# A nanobody against a TNase-like domain

The target was a TNase-like domain-containing protein from Alphaproteobacteria, possibly just one domain of it.

Target sequence: MCTALFLAIFLSGGPATTTAAVGIDPNRASFGICFGPDRYSCVVDGDTIWFEGRKIRIADINTPEISSPGCAAEERLGQQAKVRLQALLNQGAFSLQSIDRDQDQYGRDLRIITRDGHSLGETLVAEGLAERWQGYRRNWC

Starting nanobody: QLQLVESGGGLVQAGGSMRLSCAASRNILTLVMGWHRQAPGKQRELVAKILIDADDYADSVKGRFTISRDNTKNTVYLQMNSLKVEDTAVYYCAAQFFFSPPYYWGQGTQVTVSS

Predicted complex (target, then binder):
């Protein structure tokens, strides 16, 4: 009977490492489309989500309106933006970046959503489904 | 409460390169950072801006200038290549917060391109 000699594992040195979390995207969830009153992690529209029971406004963009669109084209683009945001969020982990103003007048958290240092809002902009925030809304019609 | 300090300007021959730096007194990760310039007798114009990893450029500098940032140093850079005499101006660093005025400006750094 051999005294198993398993001295191989002392990769000590704990990585200073430690701080590794700084560059890692810590959040993951399965996002549905929001329905009804039970809202935990779901997409409201192209610039608004619920995450872990908190309503979040994506601060760096505006998307076409779904609820009060100025025209049918705006509503269609808004629906496309909503579905695309859901897909982007479900593709993997992400980070929520705070801005200087924590909440808007409606109590929504203001955040920029990033993955691997890239803004997901800018992905929507590049795809024609959002515009960069400018202090006022673009005419989608 | 936000201070922006530009550096790196000076005299350069046409066709040359120069890098400007803008050091900020606080975290700039979620600010819209930019470079503007004002030539003598002209209005100040946007040259480049960046938020997170998304950059944008004036048509007159596309392909020649690159904006970048180092968030660990709270610093934004403007790499200027293939410089032209028309690029001669005072270059200003600027920062804008979402949902809040005002724009914050540095004091500017002179760039002079000689032929």
């Amino acid at each position: 009977m051999c005294t198993a000699l398993f001295l191989a594992i002392f990769l000590s040195g704990g990585p200073a490492t430690t701080t590794a979390a700084v560059g890692i995207d810590p959040n993951r969830a399965s996002f549905g489309i929001c329905f009804g009153p039970d809202r935990y992690s779901c997409v409201v529209d192209g610039d608004t989500i619920w995450f872990e029971g908190r309503k979040i406004r994506i601060a760096d963009i505006n998307t076409p309106e779904i609820s009060s669109p100025g025209c049918a084209a705006e509503e269609r683009l808004g629906q496309q933006a909503k579905v695309r945001l859901q897909a982007l969020l479900n593709q993997g982990a992400f980070s929520l970046q705070s801005i200087d103003r924590d909440q808007d007048q409606y109590g929504r958290d203001l955040r920029i959503i990033t993955r691997d240092g890239h803004s997901l809002g800018e992905t929507l902009v590049a795809e024609g489904l959002a515009e960069r925030w400018q202090g006022y809304r673009r005419n989608w019609c | 409460q936000l201070q922006l300090v530009e550096s790196g300007g000076g005299l350069v021959q046409a066709g040359g390169s120069m890098r400007l730096s803008c050091a900020a007194s606080r975290n700039i990760l979620t600010l819209v950072m930019g470079w503007h310039r004002q030539a003598p007798g002209k209005q100040r114009e946007l040259v480049a801006k960046i938020l997170i990893d998304a950059d944008d450029y004036a048509d007159s500098v596309k392909g020649r200038f690159t904006i970048s940032r180092d968030n660990t140093k709270n610093t934004v850079y403007l790499q200027m290549n293939s410089l032209k005499v028309e690029d001669t101006a005072v270059y200003y660093c600027a920062a804008q917060f979402f949902f809040s005025p005002p724009y914050y400006w540095g004091q500017g750094t002179q760039v002079t391109v000689s032929s």

The site on the target combined strand residues, including Leu110, Ile112 and Thr114, with helical Glu122 and loops carrying Ile99, Asp100, His118, Arg132 and Trp133. Numbering is sequential along each chain, not an antibody scheme. The structures were modeled, and every binding effect was a prediction drawn from them, not a measurement.

## CDR1 and CDR2

The first candidate added T30S and D56K to the start, and predicted binding was far weaker. Binder Thr30, in CDR1, had hydrogen-bonded to the backbone of target Ser98 and rested against target Ile99, while CDR2's Asp56 grazed target Arg132. The variant could not be placed reliably, but losing a methyl group or putting lysine near arginine may have hurt.

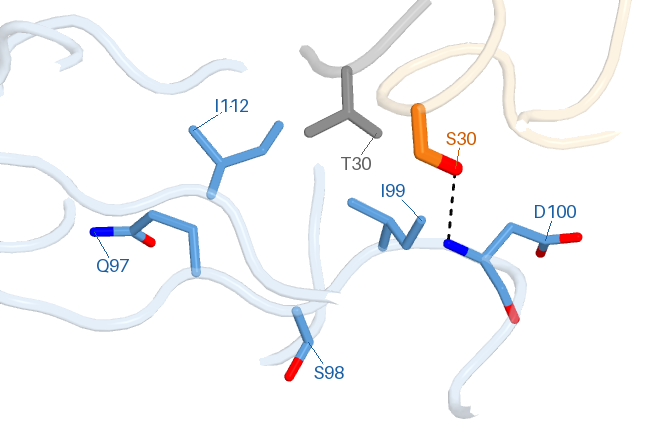
T30S near target Ser98 and Ile99, with the old side chain gray, the new one orange and target residues blue. In every panel, a dashed line is a polar contact in that particular model; the description keeps to bonds found in a majority of the models.

With L51F and D53S in CDR2, predicted affinity decreased. Binder Leu51 had lain against target Ile112, and binder Asp53 had hydrogen-bonded to target His118 and the Ser119 backbone. The new contacts were uncertain; phenylalanine might have crowded the strand, or serine fallen short of the loop.

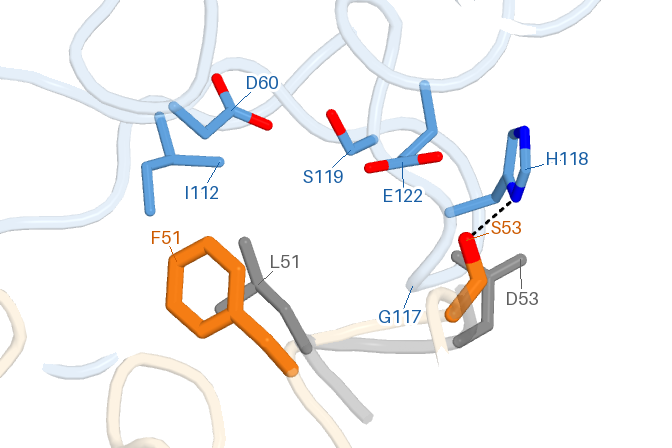
L51F and D53S near target Ile112, His118 and Ser119.

K49A with D55R brought a large predicted loss. In CDR2, Lys49 had no stable target partner and Asp55 only brushed target Arg132. Repulsion between arginines was plausible, though no dependable pose showed it.

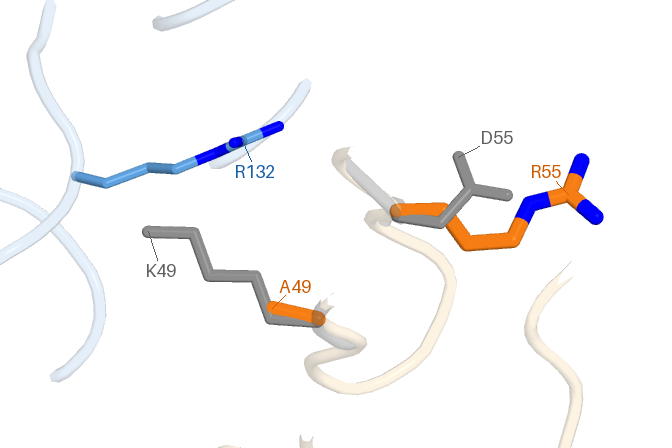
K49A and D55R, overlaid on the earlier pose, with target Arg132.

The candidate carrying L51K and D53H was far less likely to bind, by the model. It put a charge where leucine had met the nonpolar target Ile112 and replaced the compact hydrogen-bonding partner of target His118 with a ring. Either could have been costly, and the resulting geometry was unresolved.

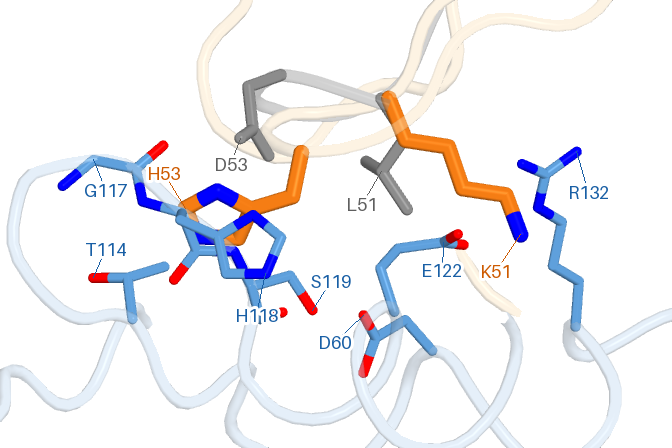
L51K and D53H, overlaid on the earlier pose, near target His118 and Ser119.

## CDR3 and the neighboring loops

Predicted binding was weaker with K49V and F97K. CDR3's Phe97 had leaned on target Asp100. Lysine could in principle pair with that acid, but no reliable pose emerged, and the change at binder position 49 could equally have been responsible.

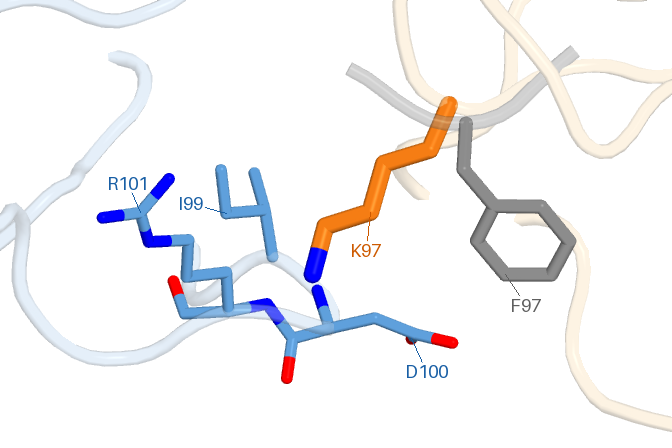
F97K, overlaid on the earlier pose, near target Asp100 and Arg101.

F98G and F99T together were predicted to be very harmful. Binder Phe98 had nestled among target Ala59, Asp60, Ile99, Ile112 and Trp133, while binder Phe99 covered target Ile99, Leu110 and Trp133. Removing both rings probably left this largely hydrophobic patch unfilled, and the model found no convincing placement.

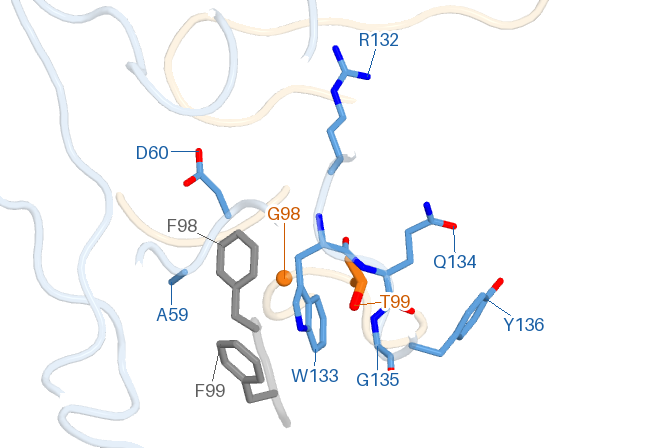
F98G and F99T, overlaid on the earlier pose, near target Ala59, Asp60 and Trp133.

After D53I and D55S, predicted affinity decreased sharply. Both substitutions removed CDR2 acids, and isoleucine's side chain cannot hydrogen-bond to target His118 or Ser119. That offered a likely reason, though the new contacts were unknown.

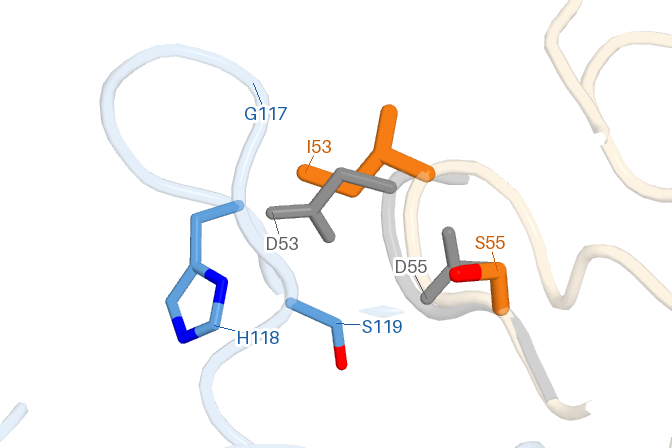
D53I and D55S, overlaid on the earlier pose, near target His118 and Ser119.

L29F with F99M left predicted binding about the same, so the start remained the best design so far. In CDR1, Phe29 touched target Gln97 as leucine had. Binder Met99 kept target Trp133 but lost Ile99 and Leu110, and binder Thr30 also lost target Ile99. Methionine may have been an adequate hydrophobic substitute, or Phe29 may have offset a cost.

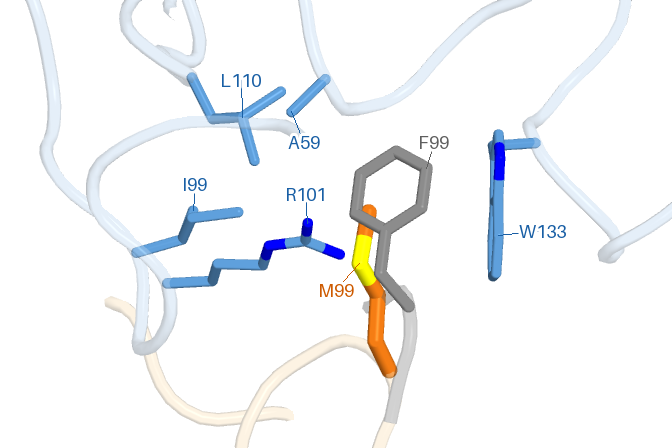
F99M near target Ile99, Leu110 and Trp133.

Pairing L51F with F98S gave a large predicted loss. The binding mode was unclear, but a small polar serine seemed a poor replacement for the ring against target Ile99, Ile112 and Trp133. L51F had now appeared in two losing pairs, though never alone.

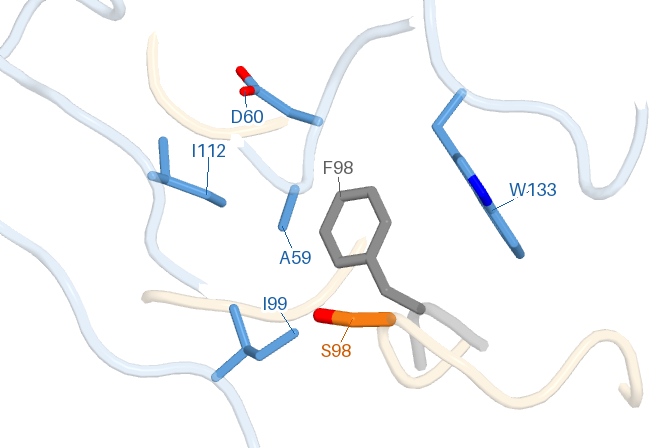
F98S, overlaid on the earlier pose, near target Ile99, Ile112 and Trp133.

## Around the target's strands and His118 loop

T30P and A54S made the nanobody much less likely to bind, by the model. Proline removed a hydroxyl and may have distorted CDR1 beside target Ser98, while serine added polarity where binder Ala54 had met target Glu122. No trustworthy structure separated these possibilities.

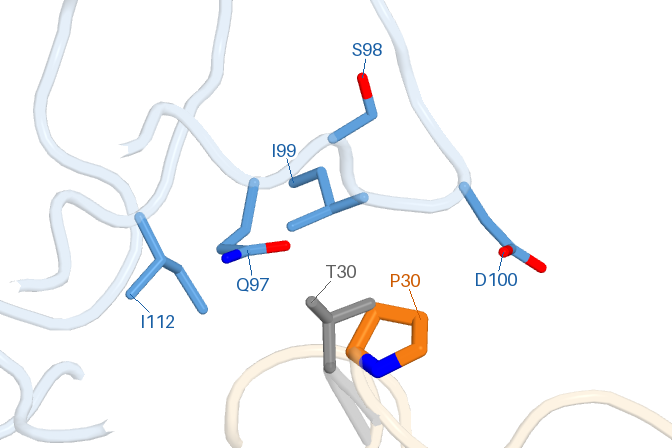
T30P, overlaid on the earlier pose, near target Gln97, Ser98 and Ile99.

I52V with Q96V was predicted to be harmful. Binder Ile52 had spanned target Ile112 and Thr114, which the shorter valine might have covered less well. CDR3's Gln96 had no lasting target contact but could have influenced loop shape. The variant's placement was uncertain.

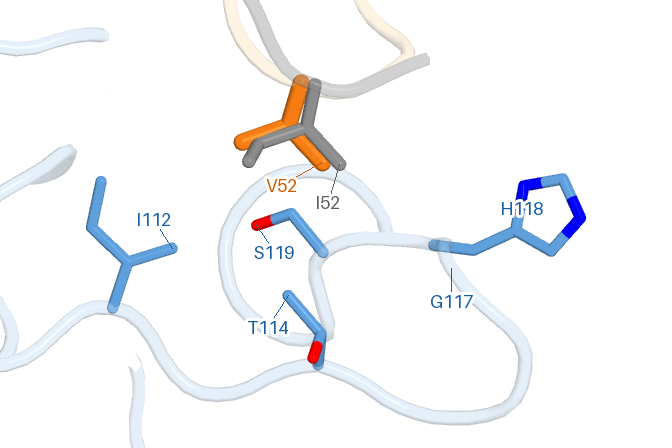
I52V near target Ile112 and Thr114.

With L29F and D53N, predicted affinity increased, and this became the best design so far. Binder Phe29 still met target Gln97. Binder Asn53 stayed against target His118 and bonded to the Ser119 backbone, but lost the hydrogen bond to the histidine. Elsewhere, the backbones of binder Phe99 and Ser100 gained hydrogen bonds to target Asp100, which Phe99 also settled against. Better seating of CDR3 may have explained the gain, though neither substitution was isolated.

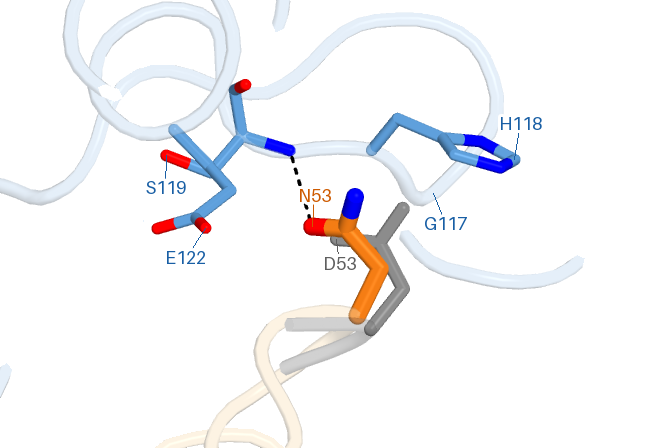
D53N near target His118 and Ser119.

On this new background, N53M and F98M made predicted binding far weaker. Methionine lacks both the amide that suited target Ser119 and the flat ring that had lain against target Ile99 and Trp133. Hydrophobicity alone was apparently insufficient at one or both positions, although no firm pose was obtained.

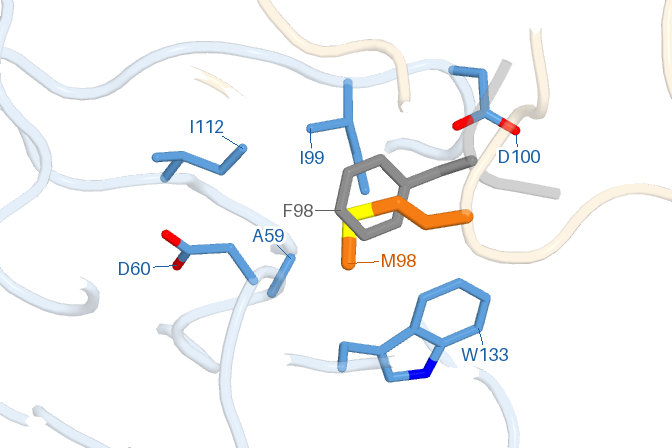
F98M near target Ile99, Ile112 and Trp133.

N53D with Q96R brought a predicted gain, and both were carried forward. The restored binder Asp53 regained its hydrogen bond to target His118, while binder Arg96 had no persistent target partner. Meanwhile, binder Thr30 and Ser100 lost their hydrogen bonds to target Ser98 and Asp100, respectively. These mixed contact changes did not fully explain the result.

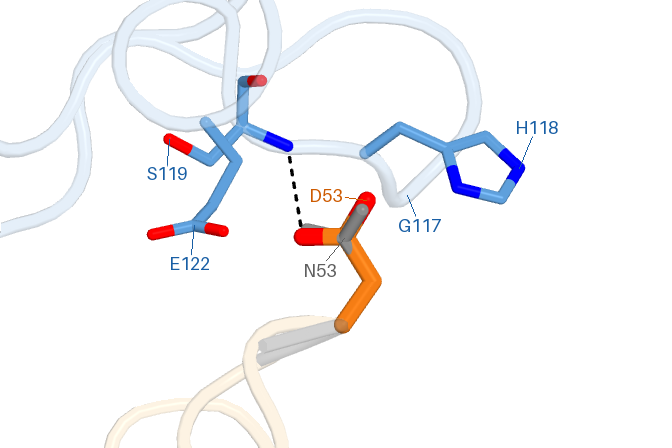
N53D near target His118 and Ser119.

## Around the target's Arg132, Trp133 and His118

Predicted affinity decreased steeply with A54H and F99E. Binder Phe99 had by then lain against target Ile99, Asp100, Arg101, Leu110 and Trp133. Glutamate would bring a charge to that partly nonpolar surface, close to another acid, while histidine might crowd target Glu122. Neither idea could be checked against a reliable pose.

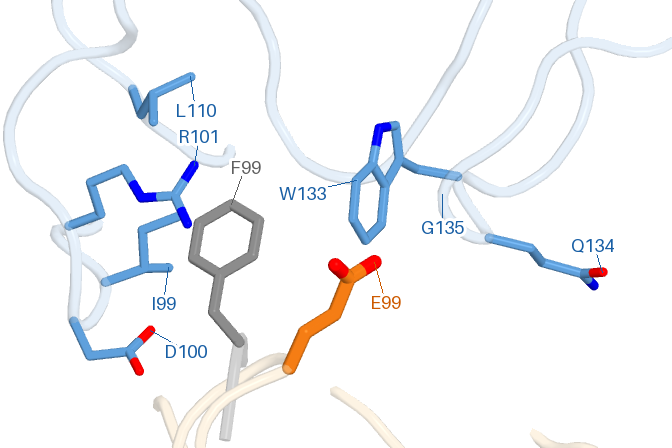
F99E, overlaid on the earlier pose, near target Asp100, Leu110 and Trp133.

The candidate with D56E and F97G was more likely to bind, by the model, and became the best design so far. Binder Glu56 formed a salt bridge with target Arg132, which aspartate had scarcely reached. Binder Gly97 only skimmed target Asp100, so the ring there seemed dispensable in this setting. Glutamate's extra methylene was a plausible source of the gain, but glycine may also have helped CDR3 settle.

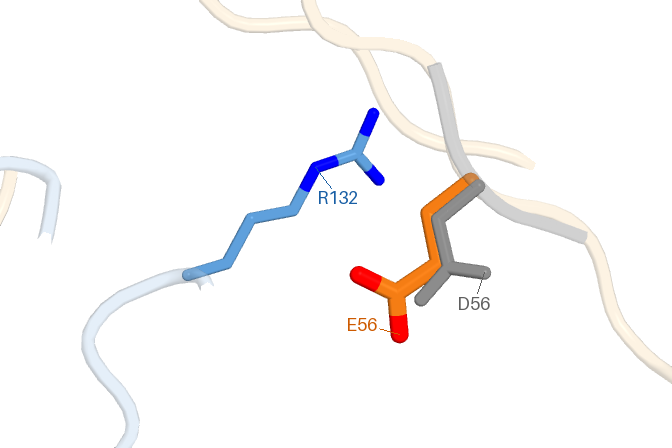
D56E beside target Arg132.

L51H and D53Y were predicted to be strongly harmful. Histidine brought polarity to the contact with target Ile112, and tyrosine was perhaps too bulky for aspartate's place beside target His118. The model could not position this variant with confidence.

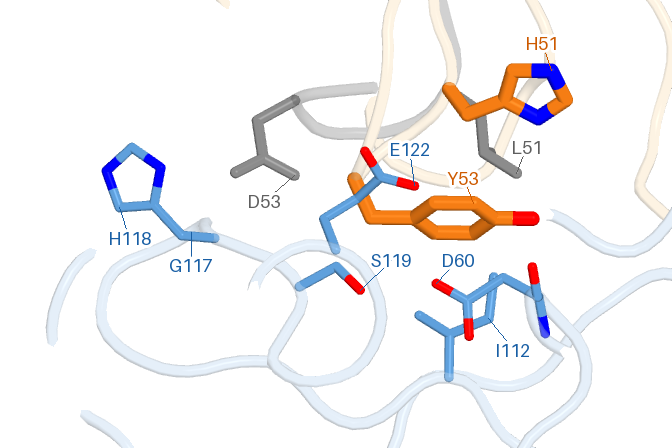
L51H and D53Y, overlaid on the earlier pose, near target Ile112 and His118.

D53G with E56I produced a large predicted loss. Neither new residue held a target contact, so the hydrogen bonds to target His118 and Ser119 and the salt bridge to target Arg132 disappeared. Binder Leu51 also left target Ile112, and binder Asp55 lost its backbone hydrogen bond to target Arg132. The polar side chains had probably helped hold the rest of CDR2 in place.

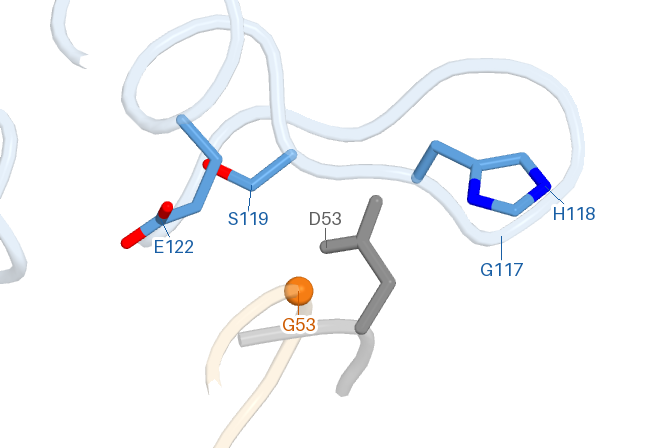
D53G near target His118 and Ser119.

## The whole interface

The best design overall was the candidate that introduced D56E and F97G, which also carried L29F and Q96R. Its predicted binding was far stronger than the start's, and its interface was modeled with confidence.

Final nanobody: QLQLVESGGGLVQAGGSMRLSCAASRNIFTLVMGWHRQAPGKQRELVAKILIDADEYADSVKGRFTISRDNTKNTVYLQMNSLKVEDTAVYYCAARGFFSPPYYWGQGTQVTVSS

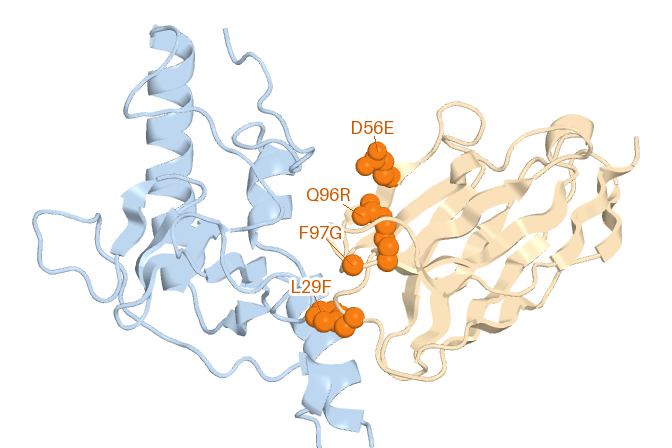
The final complex, with the target pale blue, the binder pale orange and side chains that differ from the start as orange spheres.

The predictions favored a hydrophobic center with precisely placed polar groups around it. Binder Phe98 and Phe99 covered the patch around target Ile99 and Trp133, though methionine was tolerated at binder position 99 alongside L29F. Aliphatic binder Leu51 and Ile52 met the strand at target Ile112, and binder Phe29 and Thr30 rested on target Gln97. Binder position 53 suited a compact hydrogen-bond acceptor, aspartate or asparagine, facing target His118 and Ser119. A small binder Ala54 fitted beside target Glu122, and glutamate at binder position 56 reached target Arg132.

Because substitutions came in pairs, the warnings were less specific. The predictions disfavored candidates with small or charged replacements for binder Phe98 and Phe99, polar or bulky residues at 51, anything tried at 53 other than aspartate or asparagine, or positive charges at 55 and 56 facing target Arg132.